Client: The target is a DUF3558 domain-containing protein from Amycolatopsis; its sequence here may be a single domain of the full protein.
Target sequence: MWRPTKSDNGCASQKHGFGSVSIYLVPEAGIDQLSPGQGSKIPTRVGSREAVEIPGDAGKQACTVAIAVTKGSRMTASTSLNKGTNEEACALSREIATAAEPELPRGN
The first incumbent is this antibody Fv, heavy and light variable domains, each numbered sequentially: VH: QVQLKQSDAELVKPGASVKISCKASGYDDPFAFDHWVKQKPEQGLDWIGYIFELLGVTKYNEKFKDKVTLTADKSSSTASMHLNSLTSEDSAVYFCKRSHHPLEYWGQGTTLTVSS VL: DILMTQSHKFMSTSVGDRVSITCKASQDIRYYLAWYQQKPGRSPKVLIYSASSRYTGVPDRFTGSGSGTDFTLTISNVQSEDLTDYFCQQYLELPHTFGVGTKLELK

Predicted structure:
């Protein structure tokens, strides 16, 4: 069973034996300020928006896809798996980011 | 065990509307994606669109955006696809797929026949 | 839209053989590629995702390879139940798109 947690700026969910997934709006920092953690930032796009993908940001079986909302703000979709690969985590993070992208503000 | 059960085959007249349903059992995932896929006989698959359970956000393939409306009812674990203004081009098998990558589950398909 | 091309609509083989089915994307999709098997009258079944990761319960004789634009599904030691249809699908960008399929037939 997935156990969601909601906040003012996002949502996360965890399932024992599988991992965790989250989506958060970060109004105070853009994708240029996002730390790659243990991974490397790969430039990409989600829809028409500039984005980065960070396989392995939290170690093995992890990935973040982040969308630039403005130069100084972002949306971050992150997946961490108990078992699997960075590529599996990236696929889920990208799917979540893609679904959320139309709901994001149009910034300058 | 996760199963998706789709509504029965439909025979309808041109100009009508139809609703195809997809009931999920044994699986409740707020990060699940409910996809719909069209397949005409001896042809490839066309992705119609999805609804993202967590946000209620729908995304449509542009070629279906004026034909299809996707909905989901969390209380009954049922996703539905409404097709309007039916023509013979809409005759196909329609599949639902629920995914939380890499996990995915397919319904058995619903055959729609639009006959004048 | 990203066009997925399977250059061979039909391929002939024999039980016990090794066969390779190809798929080409019209632009770089990295590893966002899945392979599906579909038997007549049935729903598609995922065999491979992330270009090379085997879905749970899929036999070892199914191997996915490639990245970028060129992808291959290899079936070693072909079994009679493998003589059916195979589709590739990209899921990097919306709309998700499928190849038209390759039907594997008995020689």
């Amino acid at each position: 069973m997935w156990r969601p947690t909601k906040s003012d700026n996002g949502c996360a969910s965890q399932k024992h034996g599988f991992g965790s997934v989250s989506i958060y709006l970060v109004p105070e920092a853009g994708i240029d300020q996002l730390s790659p953690g243990q991974g490397s930032k790969i430039p990409t796009r989600v829809g028409s928006r500039e984005a980065v993908e960070i396989p392995g940001d939290a170690g093995k079986q992890a990935c973040t896809v982040a969308i630039a909302v403005t130069k100084g703000s972002r949306m971050t979709a992150s997946t961490s798996l108990n078992k699997g690969t960075n590529e599996e985590a990236c696929a889920l993070s990208r799917e979540i980011a893609t679904a959320a992208e139309p709901e994001l503000p149009r910034g300058n | 065990q996760v199963q998706l059960k789709q509504s029965d085959a439909e025979l309808v007249k041109p100009g009508a509307s139809v609703k195809i349903s997809c009931k999920a059992s044994g699986y409740d995932d707020p990060f699940a994606f409910d996809h719909w896929v069209k397949q005409k006989p001896e042809q490839g698959l066309d992705w119609i669109g999805y609804i993202f359970e967590l946000l209620g956000v729908t995304k449509y393939n542009e070629k279906f955006k004026d034909k299809v409306t996707l909905t989901a009812d969390k209380s009954s674990s049922t996703a539905s696809m409404h097709l309007n203004s039916l023509t013979s081009e809409d005759s196909a098998v329609y599949f639902c797929k629920r995914s939380h990558h890499p996990l995915e589950y397919w319904g058995q398909g619903t055959t729609l026949t639009v006959s004048s | 839209d990203i066009l997925m091309t399977q250059s061979h609509k039909f391929m002939s083989t024999s039980v016990g053989d090794r066969v390779s089915i190809t798929c080409k994307a019209s632009q770089d999709i990295r590893y966002y590629l899945a392979w599906y098997q579909q038997k007549p009258g049935r729903s598609p079944k995922v065999l491979i995702y992330s270009a090379s990761s085997r879905y749970t319960g899929v036999p070892d004789r199914f191997t996915g390879s490639g990245s970028g634009t060129d992808f291959t599904l290899t079936i070693s030691n072909v079994q009679s139940e493998d003589l059916t249809d195979y589709f590739c699908q990209q899921y990097l960008e919306l709309p998700h798109t499928f190849g038209v399929g390759t039907k594997l037939e008995l020689k």
Nothing discussed here has been made or tested: the structures and the binding outcomes are all computed predictions.

Client: I'm planning to introduce heavy V57→Y, in CDR-H2. V57 packs against the target's E103. What happens to predicted binding?

Consultant: Predicted binding decreases, so the incumbent stays. The model no longer places the binder confidently, so there are no new contacts to read for Y57. The much larger tyrosine may simply be too bulky for this spot.

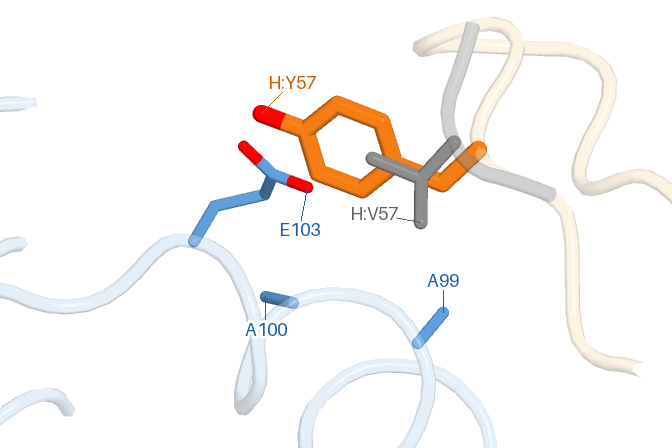
Heavy V57→Y in close-up, old side chain gray and new one orange, with target residues A99, A100 and E103 in blue. Each close-up shows one of several predicted models, with close polar atoms joined by dashes; the text follows the consensus of the predictions, so the two can differ.

Client: Next trial: light Y91→G, in CDR-L3. Y91 only grazes the target's A91. Does the mutation leave predicted binding intact?

Consultant: Yes, predicted binding is essentially untouched, and the incumbent is kept. G91 makes no steady contact with the target. The lost ring was probably contributing little here.

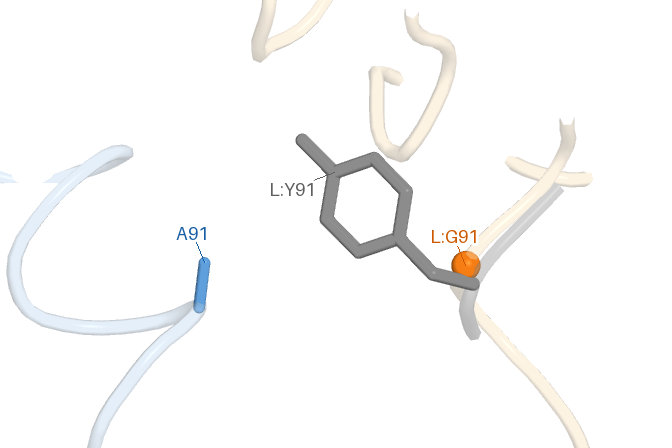
Light Y91→G beside target residue A91.

Client: Also in CDR-L3, light L92 lies against the target's R94. If you have time, could you check for me whether L92→N is predicted to give the target a stronger partner than the incumbent?

Consultant: No, an equivalent one by prediction, so the mutation isn't carried forward. N92 hydrogen-bonds to R94 through both its side chain and its backbone, while light Y31 loses its hydrogen bond to the target's E53. Polar contacts appear able to stand in for leucine's packing here, with that loss perhaps offsetting any gain.

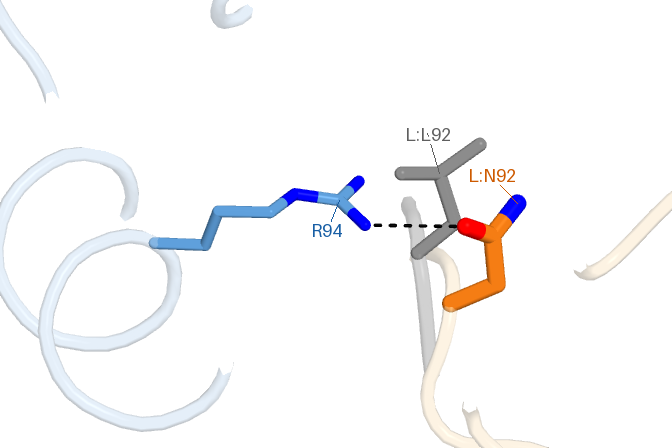
Light L92→N beside target residue R94.

Client: Heavy F33, in CDR-H1, packs against E95, I96 and A99 on the target. Sort F33→H into one of three predicted bins: stronger binder, weaker binder, or no change.

Consultant: Weaker binder, by prediction; the incumbent remains. The binder's placement becomes uncertain, leaving no reliable contacts for H33. Histidine is smaller and more polar than phenylalanine, which probably suits I96 and A99 less well.

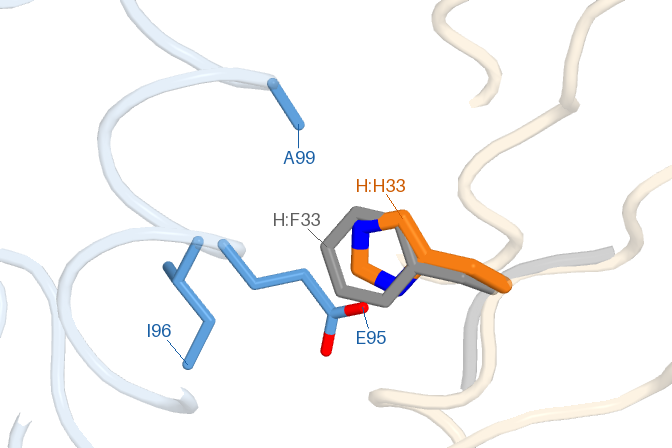
Heavy F33→H with target residues E95, I96 and A99.

Client: Heavy D28, also in CDR-H1, just brushes the target's W2. Real talk, is D28→S bad news for predicted binding?

Consultant: No, it's neutral news: predicted binding is about the same, and the incumbent stands. S28 still only brushes W2. Elsewhere, the side chain of heavy K59 gains a hydrogen bond to the backbone of the target's T98, without a visible benefit. With so little contact at position 28, losing the negative charge probably matters little.

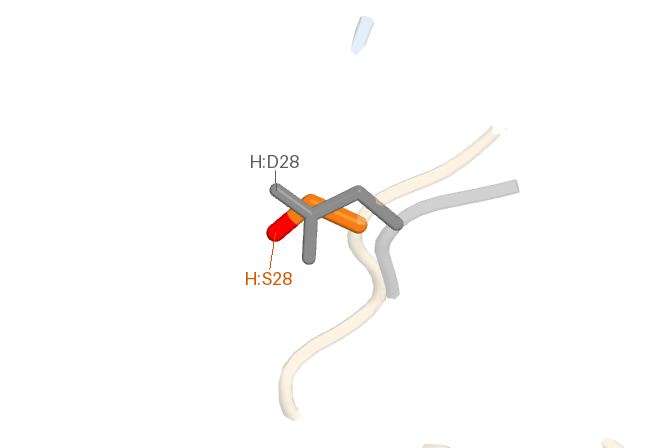
Heavy D28→S, with no target residue close enough to be drawn.

Client: Light Y32, in CDR-L1, hydrogen-bonds to the target's E53 and R94 and packs on A91 and R94. Is the Y32→L variant predicted to bind the target less well than the incumbent?

Consultant: No, comparable binding is predicted, and the incumbent is unchanged. That is surprising, because L32 has no steady target contact. Light Y31 also loses its hydrogen bond to E53, light L92 its packing on R94, and light L94 its packing on T98. The contacts don't explain why the prediction holds level.

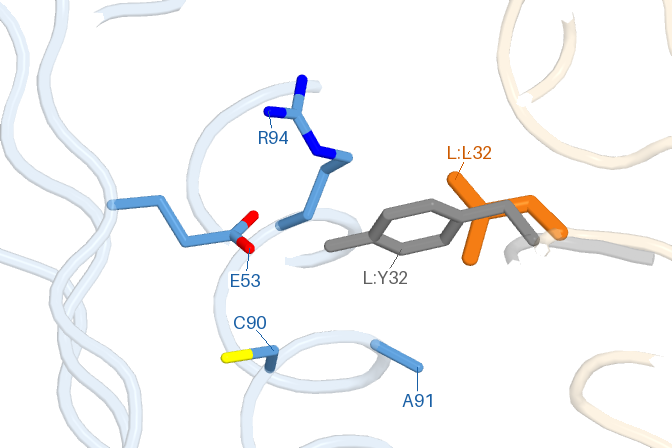
Light Y32→L with target residues E53, C90, A91 and R94.

Client: Now heavy D29→F, in CDR-H1. D29 sits against the target's W2. What happens to predicted binding?

Consultant: Predicted binding increases, and D29→F is carried forward. F29 packs on K15, F18 and V21 instead of W2. Around it, heavy P30 gains contact with S13 and heavy L55 with W2, while heavy H100 leaves W2. A large nonpolar ring likely suits F18 and V21 better than a charged aspartate would.

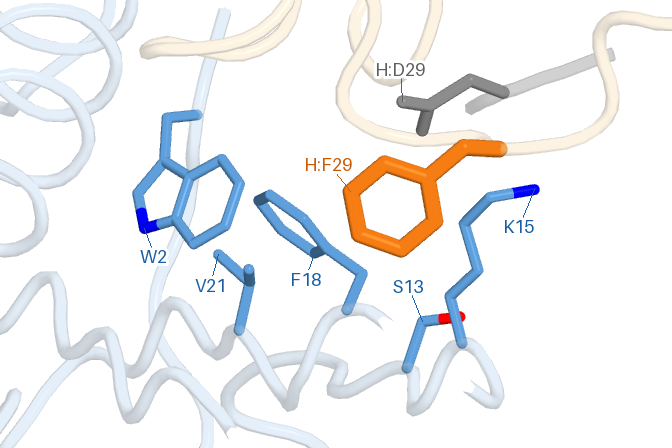
Heavy D29→F with target residues W2, S13, K15, F18 and V21.

Client: With F29 in the incumbent, take heavy P102→H, in CDR-H3. P102 packs against the target's F18. Does it leave predicted binding intact?

Consultant: No, it is predicted to impair binding, so P102 stays. H102 turns up against E88 rather than F18. Heavy H101 picks up F18, but heavy F29 gives up K15 and F18 for W2, and heavy P30 swaps S13 for W2. Replacing nonpolar proline with a more polar residue probably weakens the fit to F18.

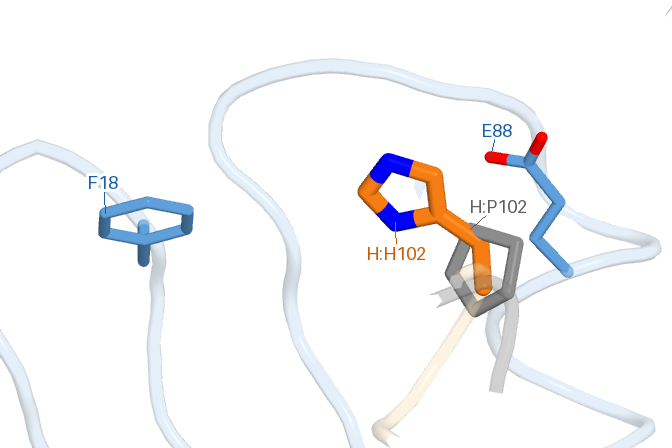
Heavy P102→H with target residues F18 and E88.

Client: Heavy L55, in CDR-H2, now packs on both W2 and A100 of the target. If you have time, could you check whether L55→V is predicted to give the target a stronger partner than the incumbent?

Consultant: No, a far weaker one is predicted, and L55 is retained. The model loses confidence in how the binder sits, so V55 has no dependable contacts to report. Valine is shorter, and may not fill the space between binder and target as leucine does.

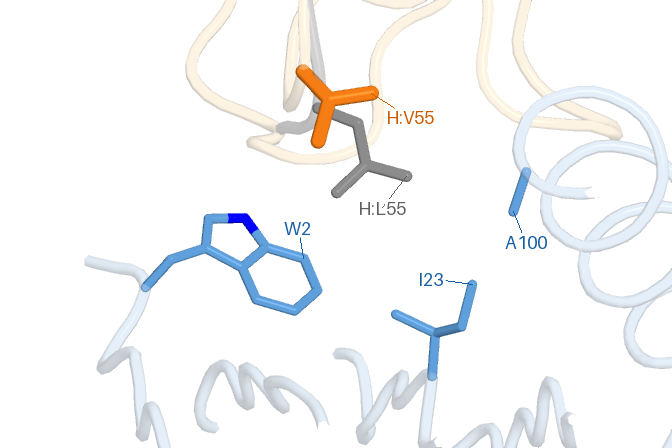
Heavy L55→V with target residues W2, I23 and A100.

Client: Light R30, in CDR-L1, forms a salt bridge with the target's E53, though it also sits near the like-charged R94. Sort R30→T by prediction: stronger binder, weaker binder, or no change.

Consultant: Weaker binder, by prediction; R30 stays. T30 finds no steady contact, and heavy L55 drops its packing on W2. Losing the charge pairing with E53 probably costs more than easing the repulsion from R94 returns.

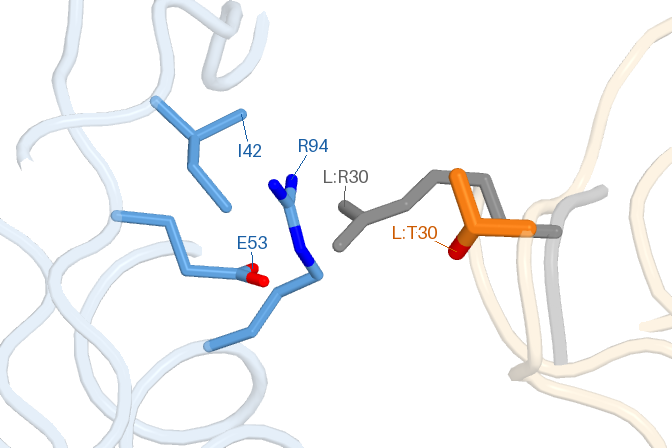
Light R30→T with target residues I42, E53 and R94.

Client: Heavy H101, in CDR-H3, packs on E88, A91 and L92 of the target. Real talk, is H101→P bad news for predicted binding?

Consultant: No, good news: predicted binding rises by a large margin, and H101→P joins D29→F in the incumbent. P101 keeps A91 and L92 but leaves E88. Heavy P102 gains L81, light R30 gains I42, and the backbone of light L92 gains a hydrogen bond to R94. In exchange, light Y49 loses its hydrogen bond and packing to E88, and light Y32 its contact with A91. Nonpolar proline may simply suit A91 and L92 better than histidine.

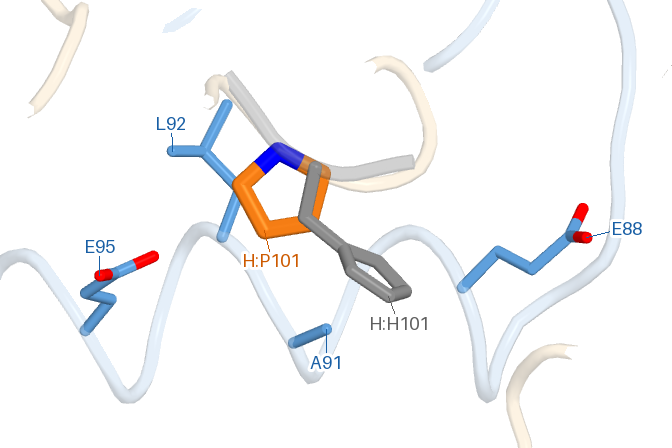
Heavy H101→P with target residues E88, A91, L92 and E95.

Client: Next door, heavy H100 packs on F18 and L92 of the target. Is the H100→F variant predicted to bind less well than the incumbent?

Consultant: Yes, the predicted binding is far weaker, so H100 is kept. F100 holds F18 and L92 and even adds W2, and light Y49 regains its hydrogen bond and packing to E88. But heavy F29 loses K15, F18 and V21. The bulkier ring may improve its own contacts at the expense of F29's.

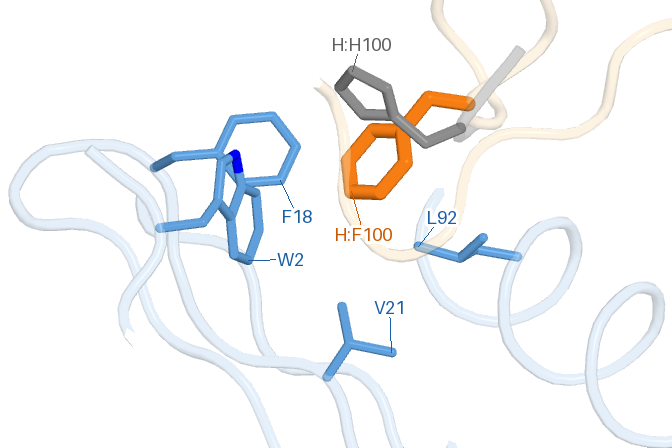
Heavy H100→F with target residues W2, F18, V21 and L92.

Client: I'm planning to introduce light S53→R, in CDR-L2, where S53 packs on the target's E88. What happens to predicted binding?

Consultant: Predicted binding decreases sharply, and S53 remains. R53 packs on T85, with no salt bridge to E88. Light Y49 regains its hydrogen bond and packing to E88, but heavy Y27 loses K15, and heavy F29 trades K15 and V21 for W2. Arginine's size may be hard to accommodate here, outweighing any attraction to the acidic E88.

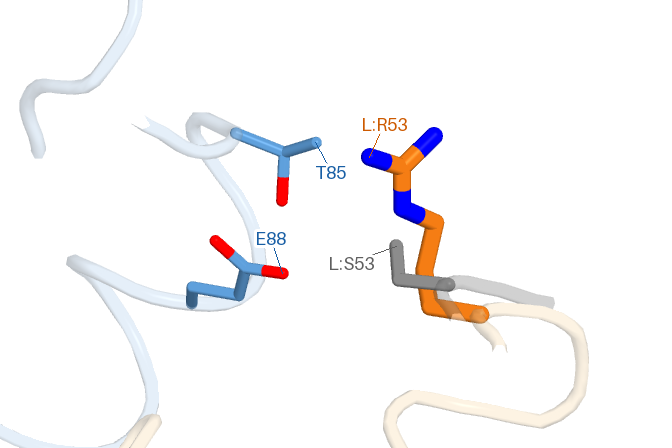
Light S53→R with target residues T85 and E88.

Client: Back to heavy P102, which in the current incumbent packs on F18, L81 and E88 of the target. Does P102→E leave predicted binding intact?

Consultant: No, it is predicted to impair binding severely, so P102 stays again. E102 keeps only F18. Heavy Y27 loses K15; heavy F29 loses K15 and F18 while gaining W2 and L92; and heavy P101 gains W2. As with histidine, a polar side chain probably suits F18 less well than proline, and glutamate's negative charge is also likely unwelcome near E88.

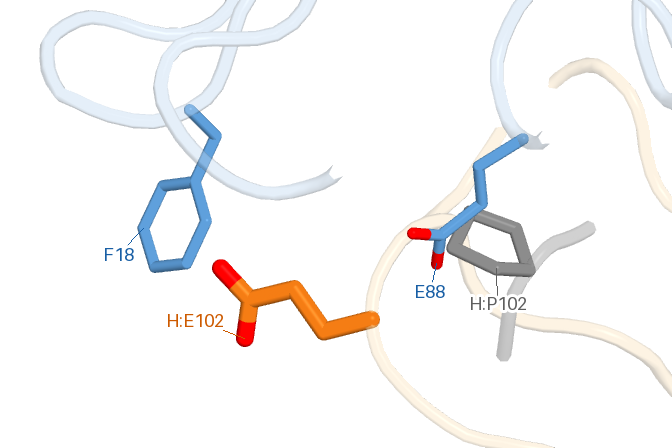
Heavy P102→E with target residues F18 and E88, the old binder laid onto the new pose.

Client: Heavy F29 packs on K15, F18 and V21 of the target. If you have time, could you check whether F29→Y is predicted to give a stronger partner than the incumbent?

Consultant: No, a much weaker one is predicted, and F29 is retained. Y29 keeps only F18. Heavy F31 loses A12, heavy F33 loses A99, and heavy H35 loses its hydrogen bond to E95, although light Y49 regains its hydrogen bond and packing to E88. The added hydroxyl is polar, and probably sits poorly beside nonpolar F18 and V21.

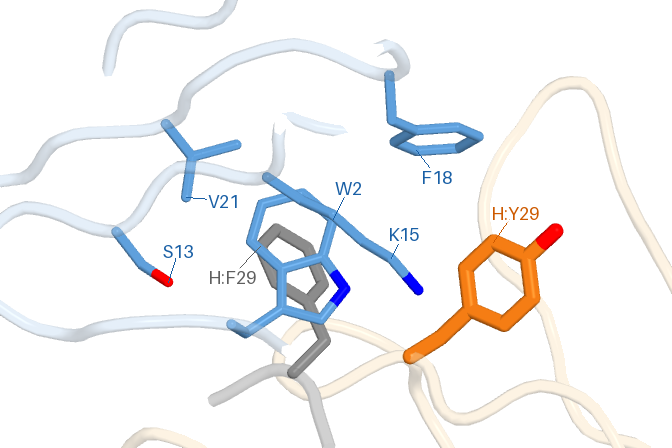
Heavy F29→Y with target residues W2, S13, K15, F18 and V21.

Client: Light Y49 is a framework residue that, in the incumbent, barely meets the target's A91. Sort Y49→N by prediction: stronger binder, weaker binder, or no change.

Consultant: Stronger binder, by prediction, and Y49→N is carried forward. N49 hydrogen-bonds to E88 and packs against it, while light R30 loses I42. A smaller, polar side chain probably suits the charged E88 here.

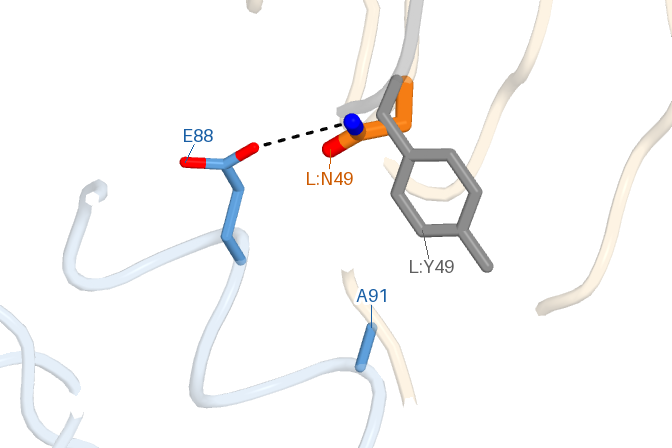
Light Y49→N with target residues E88 and A91.

Client: So which design finishes best?

Consultant: The one carrying heavy D29→F, heavy H101→P and light Y49→N, predicted to bind far better than the starting design.
Final design: VH: QVQLKQSDAELVKPGASVKISCKASGYDFPFAFDHWVKQKPEQGLDWIGYIFELLGVTKYNEKFKDKVTLTADKSSSTASMHLNSLTSEDSAVYFCKRSHPPLEYWGQGTTLTVSS VL: DILMTQSHKFMSTSVGDRVSITCKASQDIRYYLAWYQQKPGRSPKVLINSASSRYTGVPDRFTGSGSGTDFTLTISNVQSEDLTDYFCQQYLELPHTFGVGTKLELK

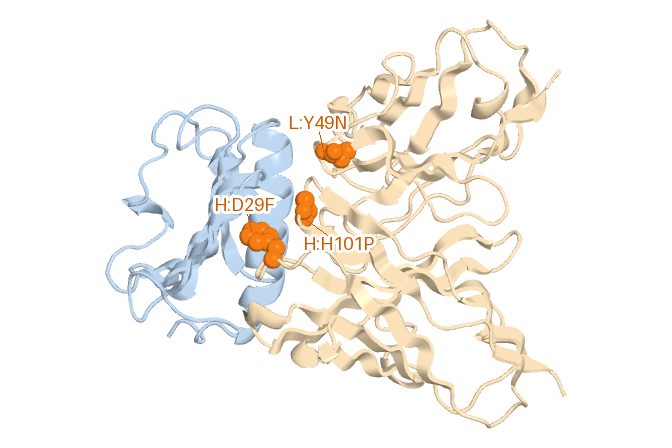
The whole final complex, target pale blue and binder pale orange, with the side chains that differ from the start shown as orange spheres.

Client: What does this target want from a binder?

Consultant: The predictions favor a nonpolar heavy-chain surface with polar and charged light-chain contacts beside it. At heavy 29, they favor phenylalanine against K15, F18 and V21; aspartate and tyrosine both fare worse. Heavy F33 and L55 look important too: keep the aromatic ring at 33 and leucine's full length at 55, and avoid tyrosine at 57.

In CDR-H3, proline is favored at 101 against A91 and L92, and at 102 near F18 and L81, where histidine and glutamate both lose ground. Keep histidine at 100, since phenylalanine's extra contact there doesn't rescue the prediction.

On the light chain, keep R30 to pair with E53, small S53 near E88, and asparagine at 49 to hydrogen-bond with E88. That bond alone is no guarantee: Y49 regains it in several variants that are predicted to do worse. Heavy 28 and light 91, 92 and 32 tolerate the single changes tried, though the result at 32 remains unexplained.

Above all, avoid changes that disturb F29's packing. Several variants with poorer predictions share that loss, although it comes with other shifts and can't be given sole blame.